# Mutating a nanobody against a nuclear transport factor 2 family protein

A loop arginine, held between two acidic side chains of the starting nanobody, marked this site on a nuclear transport factor 2 family protein from Actinomycetes. All structures and effects on binding described here came from a prediction model, and none from a laboratory measurement.

Target sequence: MDGSEQANTFFKISQLYARQTQAIDEGDIAQYSNTFALQAVIVNTANNSRLIGRDTIHSVAMDNFVARKAIRLQSRHFMFTPLIRYLDNGLIGASSRVLIMQILRHGFASILASVICDDIIVCGAGHEPTIQFRTISLSG

Starting nanobody: QVQLVESGGGLVQAGGSLRLSCAASGSIFSKFMMGWYRQAPGKQRELVAAISVDGEAYYADSVKGRFTLSRDNAKNTVYLQMNSLKPEDTAVYYCNVPFMDGYWGQGTQVTVSS

Backbone model:
């Protein structure tokens, strides 16, 4: 893959993450869940729990958003520049740090977590990239 | 690392009570909104109750008046007091910290017999 293709791929993945984090914070759960492949899996490495399939990812994200809205909490997900690895068969590995903040009804902001997202992304020509697997681990 | 540990499930007769606990290890959980979800076999997971760090609570309509959620920030623990239990409350109960993809505990089984 030449440098121009690598730059284009990096741009697409950066845009994927921008859309994803903005969507989850604003409650656009359809846009959030569509950043994942239909049969995507999200794994929490702290306890091996997992979300299997886009519909489950959508349902959990909606429940979480409804819960935050019910108690007037806002989230802010800041996803930092991914480290990209090119894998076989057009798959891409991306490792990113994410800083998650809450905004309370009093206007105070506090840091909730610093996590690492390790993603396997399908990024084919002519298609929007989607996350096939996501592994979440806490840093610290 | 951060871990969520649910406890307090079990078998109880209809009309009885159980108290679930969700203990968080790690320094960050005392600053989180925490929620309880449940999933019965063959059904979708549903939000049962949620509590802010300030103690403000939300309850699903199906449990209002029967369940009470409280928080002990010194112990990094959230409690779900479940009274007047019904067979339809039978489920695995999970605690969760609702950010991006959430942190989920392993779950605790609650079985309510008629």
């Amino acid at each position: 893959m030449d440098g121009s293709e690598q730059a284009n791929t990096f741009f697409k993945i950066s845009q994927l993450y921008a859309r994803q984090t903005q969507a989850i914070d604003e409650g656009d759960i359809a846009q959030y869940s569509n950043t994942f492949a239909l049969q995507a899996v999200i794994v929490n490495t702290a306890n091996n729990s997992r979300l299997i399939g886009r519909d489950t990812i959508h349902s959990v994200a909606m429940d979480n958003f409804v819960a935050r809205k019910a108690i007037r909490l806002q989230s802010r997900h800041f996803m930092f520049t991914p480290l990209i690895r090119y894998l076989d068969n057009g798959l891409i590995g991306a490792s990113s740090r994410v800083l998650i903040m809450q905004i309370l009804r009093h206007g105070f902001a506090s840091i909730l977590a610093s996590v690492i997202c390790d993603d396997i992304i399908v990024c084919g020509a002519g298609h929007e990239p989607t996350i096939q697997f996501r592994t979440i681990s806490l840093s610290g | 690392q951060v871990q969520l540990v649910e406890s307090g499930g079990g078998l109880v007769q209809a009309g009885g009570s159980l108290r679930l606990s969700c203990a968080a290890s790690g320094s960050i959980f005392s600053k989180f909104m925490m929620g309880w979800y449940r999933q019965a076999p063959g059904k979708q997971r549903e939000l049962v109750a949620a509590i802010s760090v300030d103690g403000e609570a939300y309850y699903a309509d199906s449990v209002k008046g029967r369940f009470t959620l409280s928080r002990d920030n010194a112990k990094n623990t959230v409690y779900l007091q479940m009274n007047s239990l019904k067979p339809e409350d039978t489920a695995v109960y999970y605690c969760n910290v609702p950010f991006m993809d959430g942190y989920w505990g392993q779950g605790t089984q609650v079985t309510v017999s008629s």

Residues are numbered sequentially along each chain, without an antibody numbering scheme. The arginine was target R105, paired with binder D54 and E56 in CDR2. In CDR1, binder M33 lay against target A67, R68, I71 and L73, while CDR3 and several framework residues also reached the target.

## Mutant 1: F99Q

Binder F99, in CDR3, rested on target I100. In the F99Q mutant, predicted recognition of the target improved over the starting design. Q99 hydrogen-bonded to target Q102 and touched L73 and L112, suggesting that a slender side chain with a polar tip suited this mixed patch. The mutation was kept.

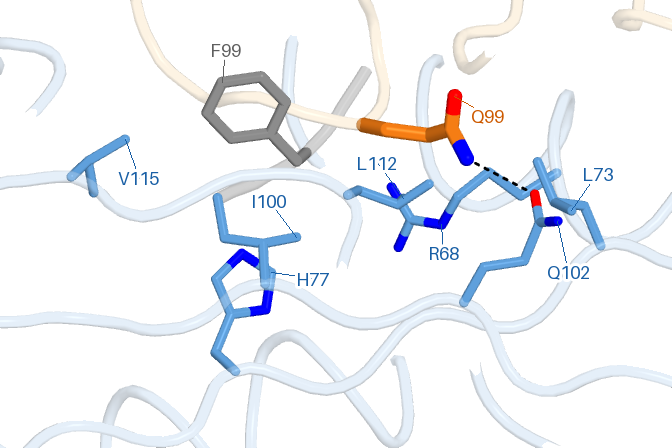
F99Q, with the old side chain gray, the new one orange, and target residues including L73, I100, Q102 and L112 blue. Only one of the repeated predictions is pictured each time, with dashes for its possible hydrogen bonds; the text counts only contacts that most of the models share.

## Mutant 2: S52T

Binder S52, in CDR2, only grazed target I71. The S52T mutant was predicted to bind worse than the best design so far and was dropped. The model could not place it reliably, so no contacts were available to explain the loss.

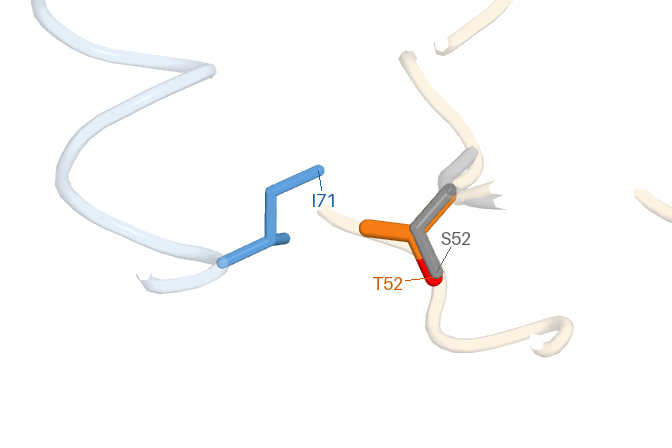
S52T laid onto the earlier design's pose, beside target I71.

## Mutant 3: K31R and D101L

Binder K31, in CDR1, brushed target Q102, I111 and L112, and binder D101, in CDR3, hydrogen-bonded to target Y32. Together, K31R and D101L yielded a far tighter predicted binder, and both were carried forward.

L101 settled among target I42, L51, V60 and A61, its backbone bonding to N44. R31 bonded to the backbone of target L112 and, through its own backbone, to Q102. Leucine plausibly suited that nonpolar cluster better than a carboxylate, which is costly to bury, but neither mutation was tried alone.

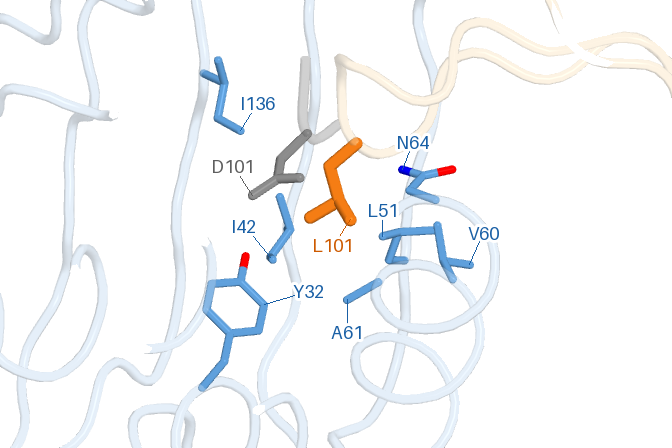
D101L among target Y32, I42, L51, V60 and A61.

## Mutant 4: F32I and N96Y

Binder F32, in CDR1, lay against target L112, and binder N96, in CDR3, hydrogen-bonded to target N64. The computed consequence of the pair was weakened binding, and neither was kept. Y96 still bonded to N64, but I32 hardly reached L112, and binder L101 lost its backbone bond to target N44. Either loss may have contributed.

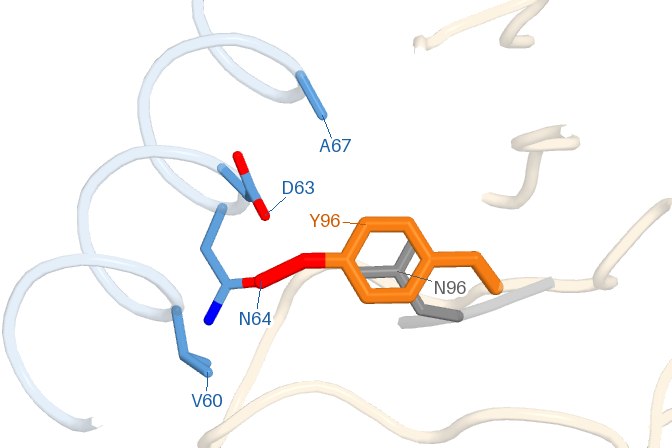
N96Y with target V60, D63, N64 and A67.

## Mutant 5: F32I

Binder F32, the neighbour of target L112, was next changed alone. Predicted binding went steeply downward, and phenylalanine stayed. I32 still touched L112, but hydrogen bonds from binder V2 to target A46 and binder R31 to target L112 disappeared as others formed. The flat ring may have supported the loop in a way that branched isoleucine could not.

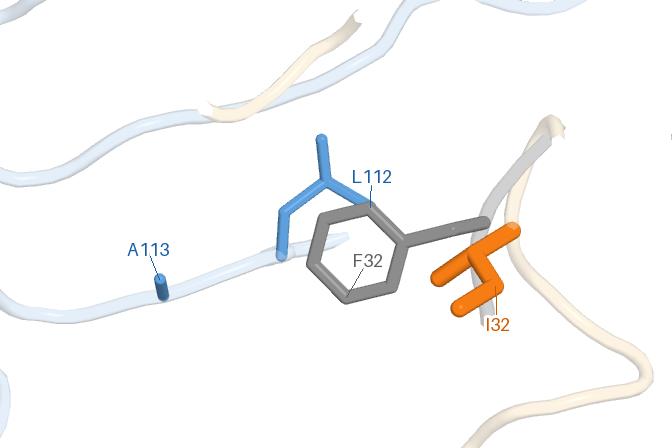
F32I beside target L112 and A113.

## Mutant 6: Y58P and G102V

Binder Y58, in CDR2, covered target A70, while the backbone of binder G102, in CDR3, bonded to target N47 and S49. With Y58P and G102V, the modelled interaction was strongly disfavoured, and both were discarded.

The nanobody shifted, P58 met target I71, and V102 touched N47 without either hydrogen bond. Glycine allows backbone angles that valine resists, and proline can distort a strand, so either mutation could have been responsible.

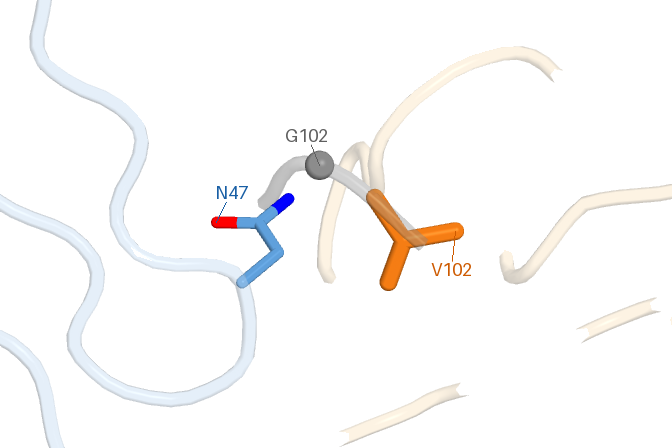
G102V near target N47, with the old binder laid onto the new pose.

## Mutant 7: E56D

Binder E56 lay along target R105 and formed a salt bridge with it. In the E56D mutant, predicted recognition was poorer than in the best design so far, so glutamate stayed. D56 retained the bridge but lost the packing, and binder Y37, N96 and P98 each lost a hydrogen bond, though P98 gained another. The shorter acid may have fitted less comfortably in this background.

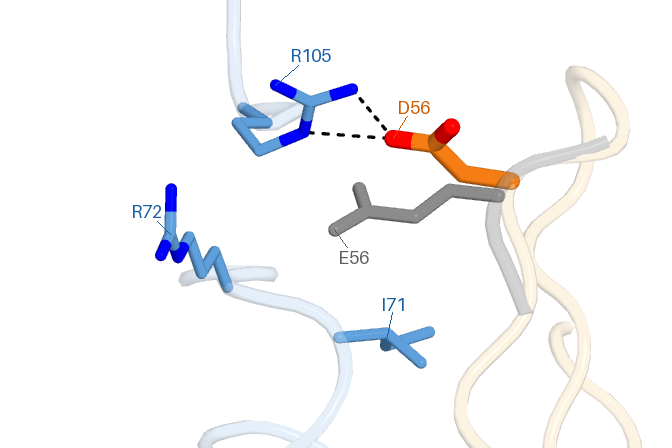
E56D with target I71, R72 and R105.

## Mutant 8: S52T

Binder S52, still just skimming target I71, was mutated again, now with R31 and L101 present. This mutant bound worse, according to the model, and was set aside. T52 made fuller contact with I71, but binder R31 lost its bond to target Q102 and binder Y103 left target A46. The added methyl group apparently did not repay those losses.

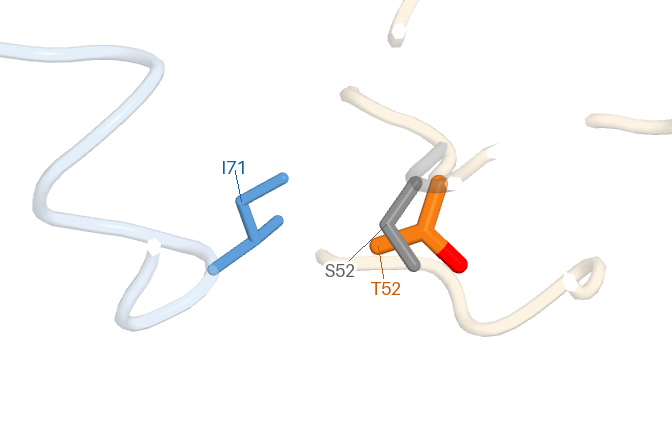
S52T beside target I71.

## Mutant 9: A50M

Binder A50, in CDR2, made only glancing contact with target I71. A50M yielded a much looser predicted binder and was rejected. No dependable pose emerged, so crowding of the target helix by the longer side chain remained a guess.

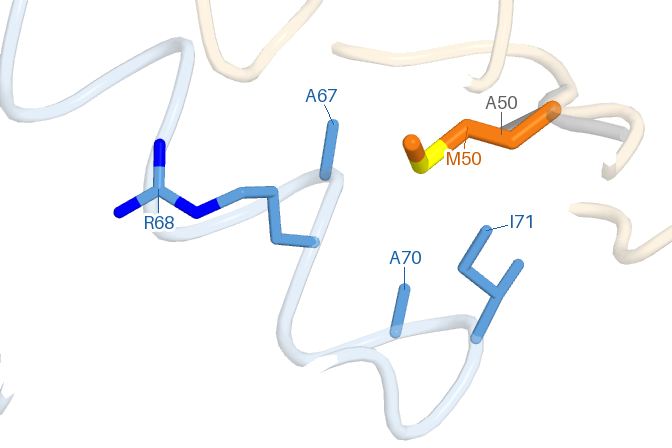
A50M laid onto the earlier design's pose, with target A67, R68, A70 and I71.

## Mutant 10: E56D and Q99D

Binder E56 paired with target R105, while binder Q99 bonded to target Q102 beside L73 and L112. The predicted consequence of placing aspartate at both was greatly weakened binding, and neither was kept.

In a shifted pose, D56 touched target I71 in place of R105, and D99 barely reached target R68, H77 and I100. A short, charged side chain probably fitted poorly by the two leucines, although Q99D was not isolated.

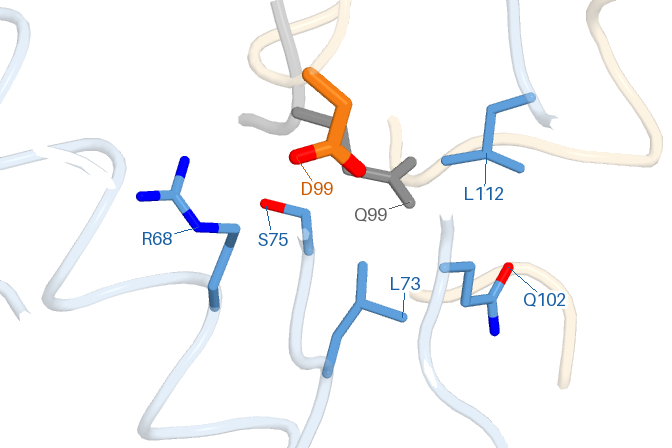
Q99D with target R68, L73, S75, Q102 and L112.

## Mutant 11: S52T, V53S and Y58H

In the binder's CDR2, S52 grazed target I71, V53 touched target L104, and Y58 rested on target A70. With all three mutated, predicted binding stayed about level, and the best design so far was unchanged.

T52 pressed against I71, H58 held on to A70, and S53 had no stable partner. Since S52T alone had been unfavourable, one or both of its companions may have compensated.

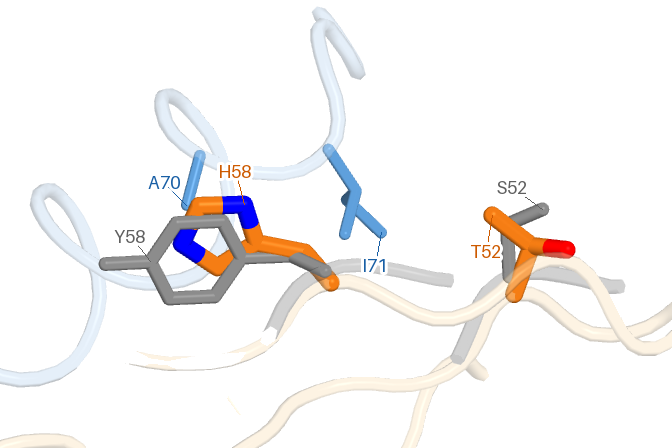
Y58H and S52T with target A70 and I71.

## Mutant 12: M34I, V53M and Y58H

Binder M34, in CDR1, had no lasting target contact, while binder V53 and Y58 touched target L104 and A70, respectively. Under these three mutations, the modelled interaction was favoured, and all were carried forward.

M53 spanned target L73 and L104, H58 stayed on A70, and I34 still lacked a steady contact. Methionine's longer nonpolar reach offered a plausible explanation, but the credit belonged to the set.

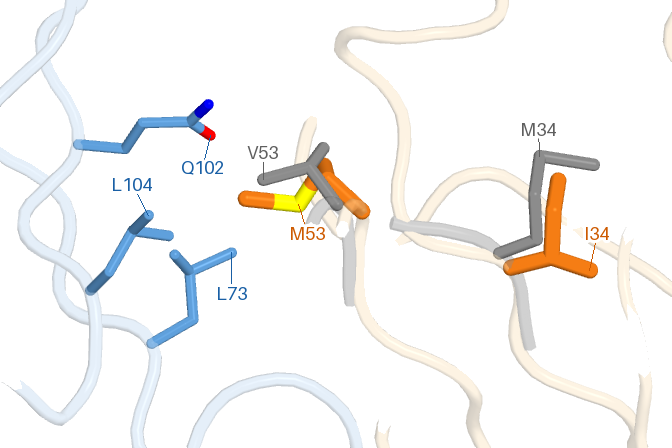
V53M and M34I with target L73, Q102 and L104.

## Mutant 13: D54R and P98V

Binder D54 formed a salt bridge with target R105. Binder P98, in CDR3, sat against target N64 and A67, its backbone bonding to R68. In the double mutant, predicted recognition was far poorer, and it was dropped.

The nanobody docked differently, leaving both new residues with only marginal contacts. Repulsion from R105 and loss of proline's rigidity were both possible causes.

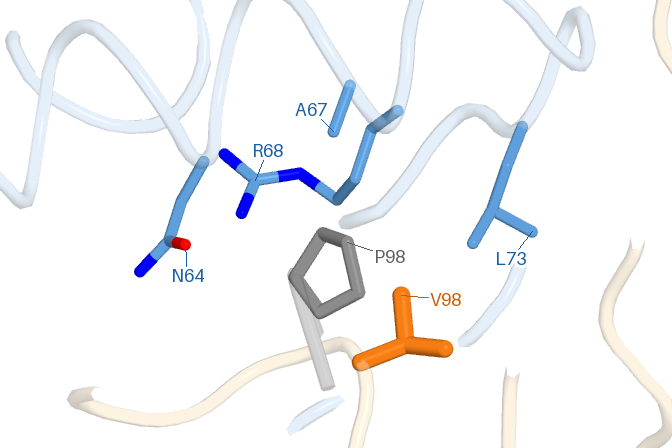
P98V with target N64, A67, R68 and L73.

## Mutant 14: D54T, H58M and G102S

Binder D54 paired with target R105, binder H58 touched target A70, and binder G102 bonded to target N47 and S49. The triple mutant was expected to bind much worse and was not kept.

The pose moved. M58 reached target A70 and I71, but T54 had no stable partner and S102 only brushed target I136. Losing the salt bridge and backbone bonds probably outweighed the added packing.

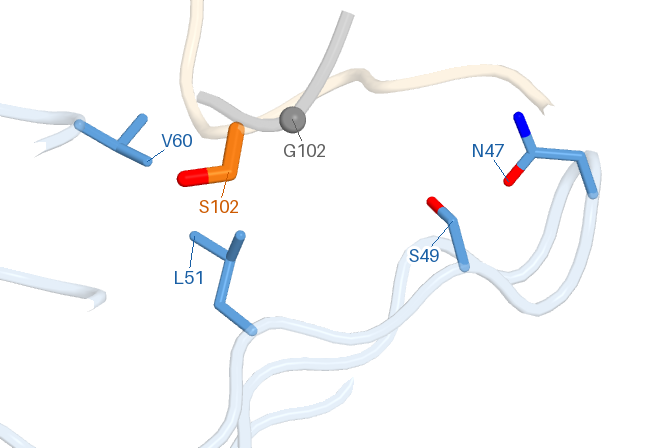
G102S with target N47, S49, L51 and V60.

## Mutant 15: E56D

Binder E56, still bridged to target R105, was shortened again, now alongside I34, M53 and H58. E56D yielded a predicted binder roughly equivalent to the best design so far, which retained glutamate. D56 only skimmed target I71 and R105, suggesting that this salt bridge was dispensable here. The contacts did not explain the difference from mutant 7.

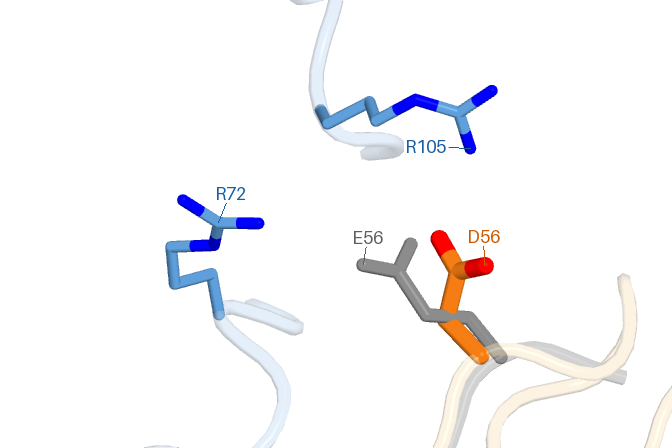
E56D with target R72 and R105.

## Mutant 16: A50L and Y103H

Binder A50 lightly touched target A67 and I71, and binder Y103, in CDR3, leaned on target N47. The computed consequence of the pair was sharply weakened binding, and both were discarded.

L50 pressed on A67 and I71, H103 scarcely reached target S49, and binder framework residues Y37 and R45 lost hold of target D63. Bulk at position 50 may have pushed the helix away, consistent with A50M, though Y103H could have contributed.

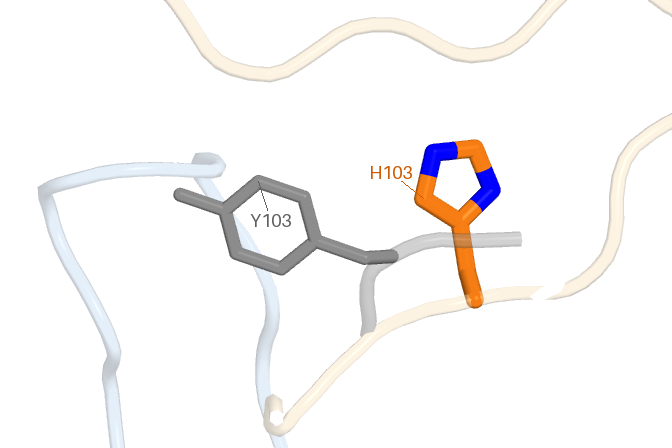
Y103H, with the old binder laid onto the new pose and no target residue near enough to draw.

## Mutant 17: D54R, G102Y and Y103E

Binder D54 paired with target R105, binder G102 bonded to target N47 and S49, and binder Y103 lay on N47. With the three mutations, predicted binding fell steeply, and none was kept.

In a different pose, R54 grazed target S110, Y102 lay on target A46 and N47, and E103 had no steady contact. The charge reversal and the loss of glycine were likely contributors, but could not be separated.

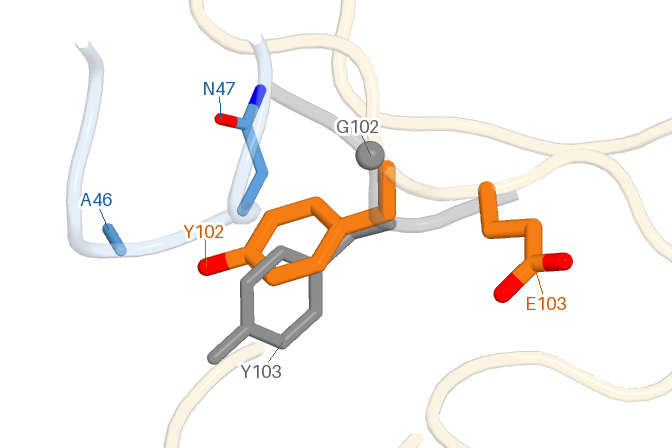
G102Y and Y103E near target A46 and N47, with the old binder laid onto the new pose.

## The final design

Mutant 12 was the best overall, carrying K31R, M34I, V53M, Y58H, F99Q and D101L. It was predicted to bind far better than the starting nanobody, with a confidently modelled interface.

Final sequence: QVQLVESGGGLVQAGGSLRLSCAASGSIFSRFMIGWYRQAPGKQRELVAAISMDGEAHYADSVKGRFTLSRDNAKNTVYLQMNSLKPEDTAVYYCNVPQMLGYWGQGTQVTVSS

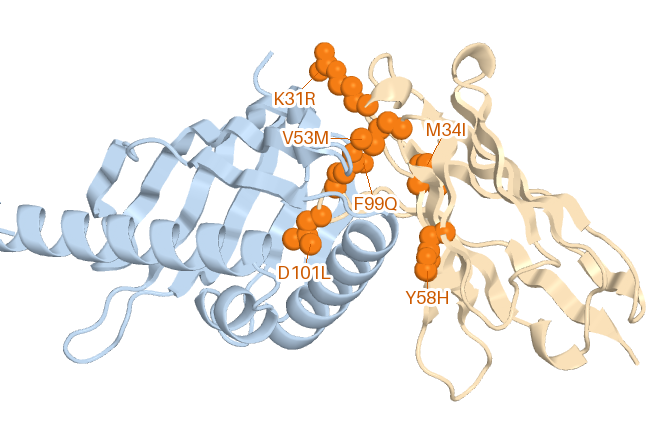
The final complex, with the target pale blue, the binder pale orange, and side chains that differ from the start as orange spheres.

## What this target wants from a binder

In the binder's CDR3, the predictions favoured glutamine at 99, facing target Q102, which was the only gain traced to a single mutation. They also favoured designs with nonpolar side chains on two patches: binder L101 against target I42, L51, V60 and A61, and binder M53 across target L73 and L104. L101 arrived with R31, and M53 with I34 and H58.

The preferred designs retained the binder's aromatic F32 on target L112, acidic D54 at target R105, rigid P98 against the helix, and G102 bonded to target N47 and S49. Glutamate was the safer acid at binder position 56, and either tyrosine or histidine served at 58.

The predictions argued against bulk at binder position 50, isoleucine at 32 and threonine alone at 52. Every combination that replaced binder D54, P98 or G102, or put aspartate at 99, moved the nanobody and greatly weakened predicted binding.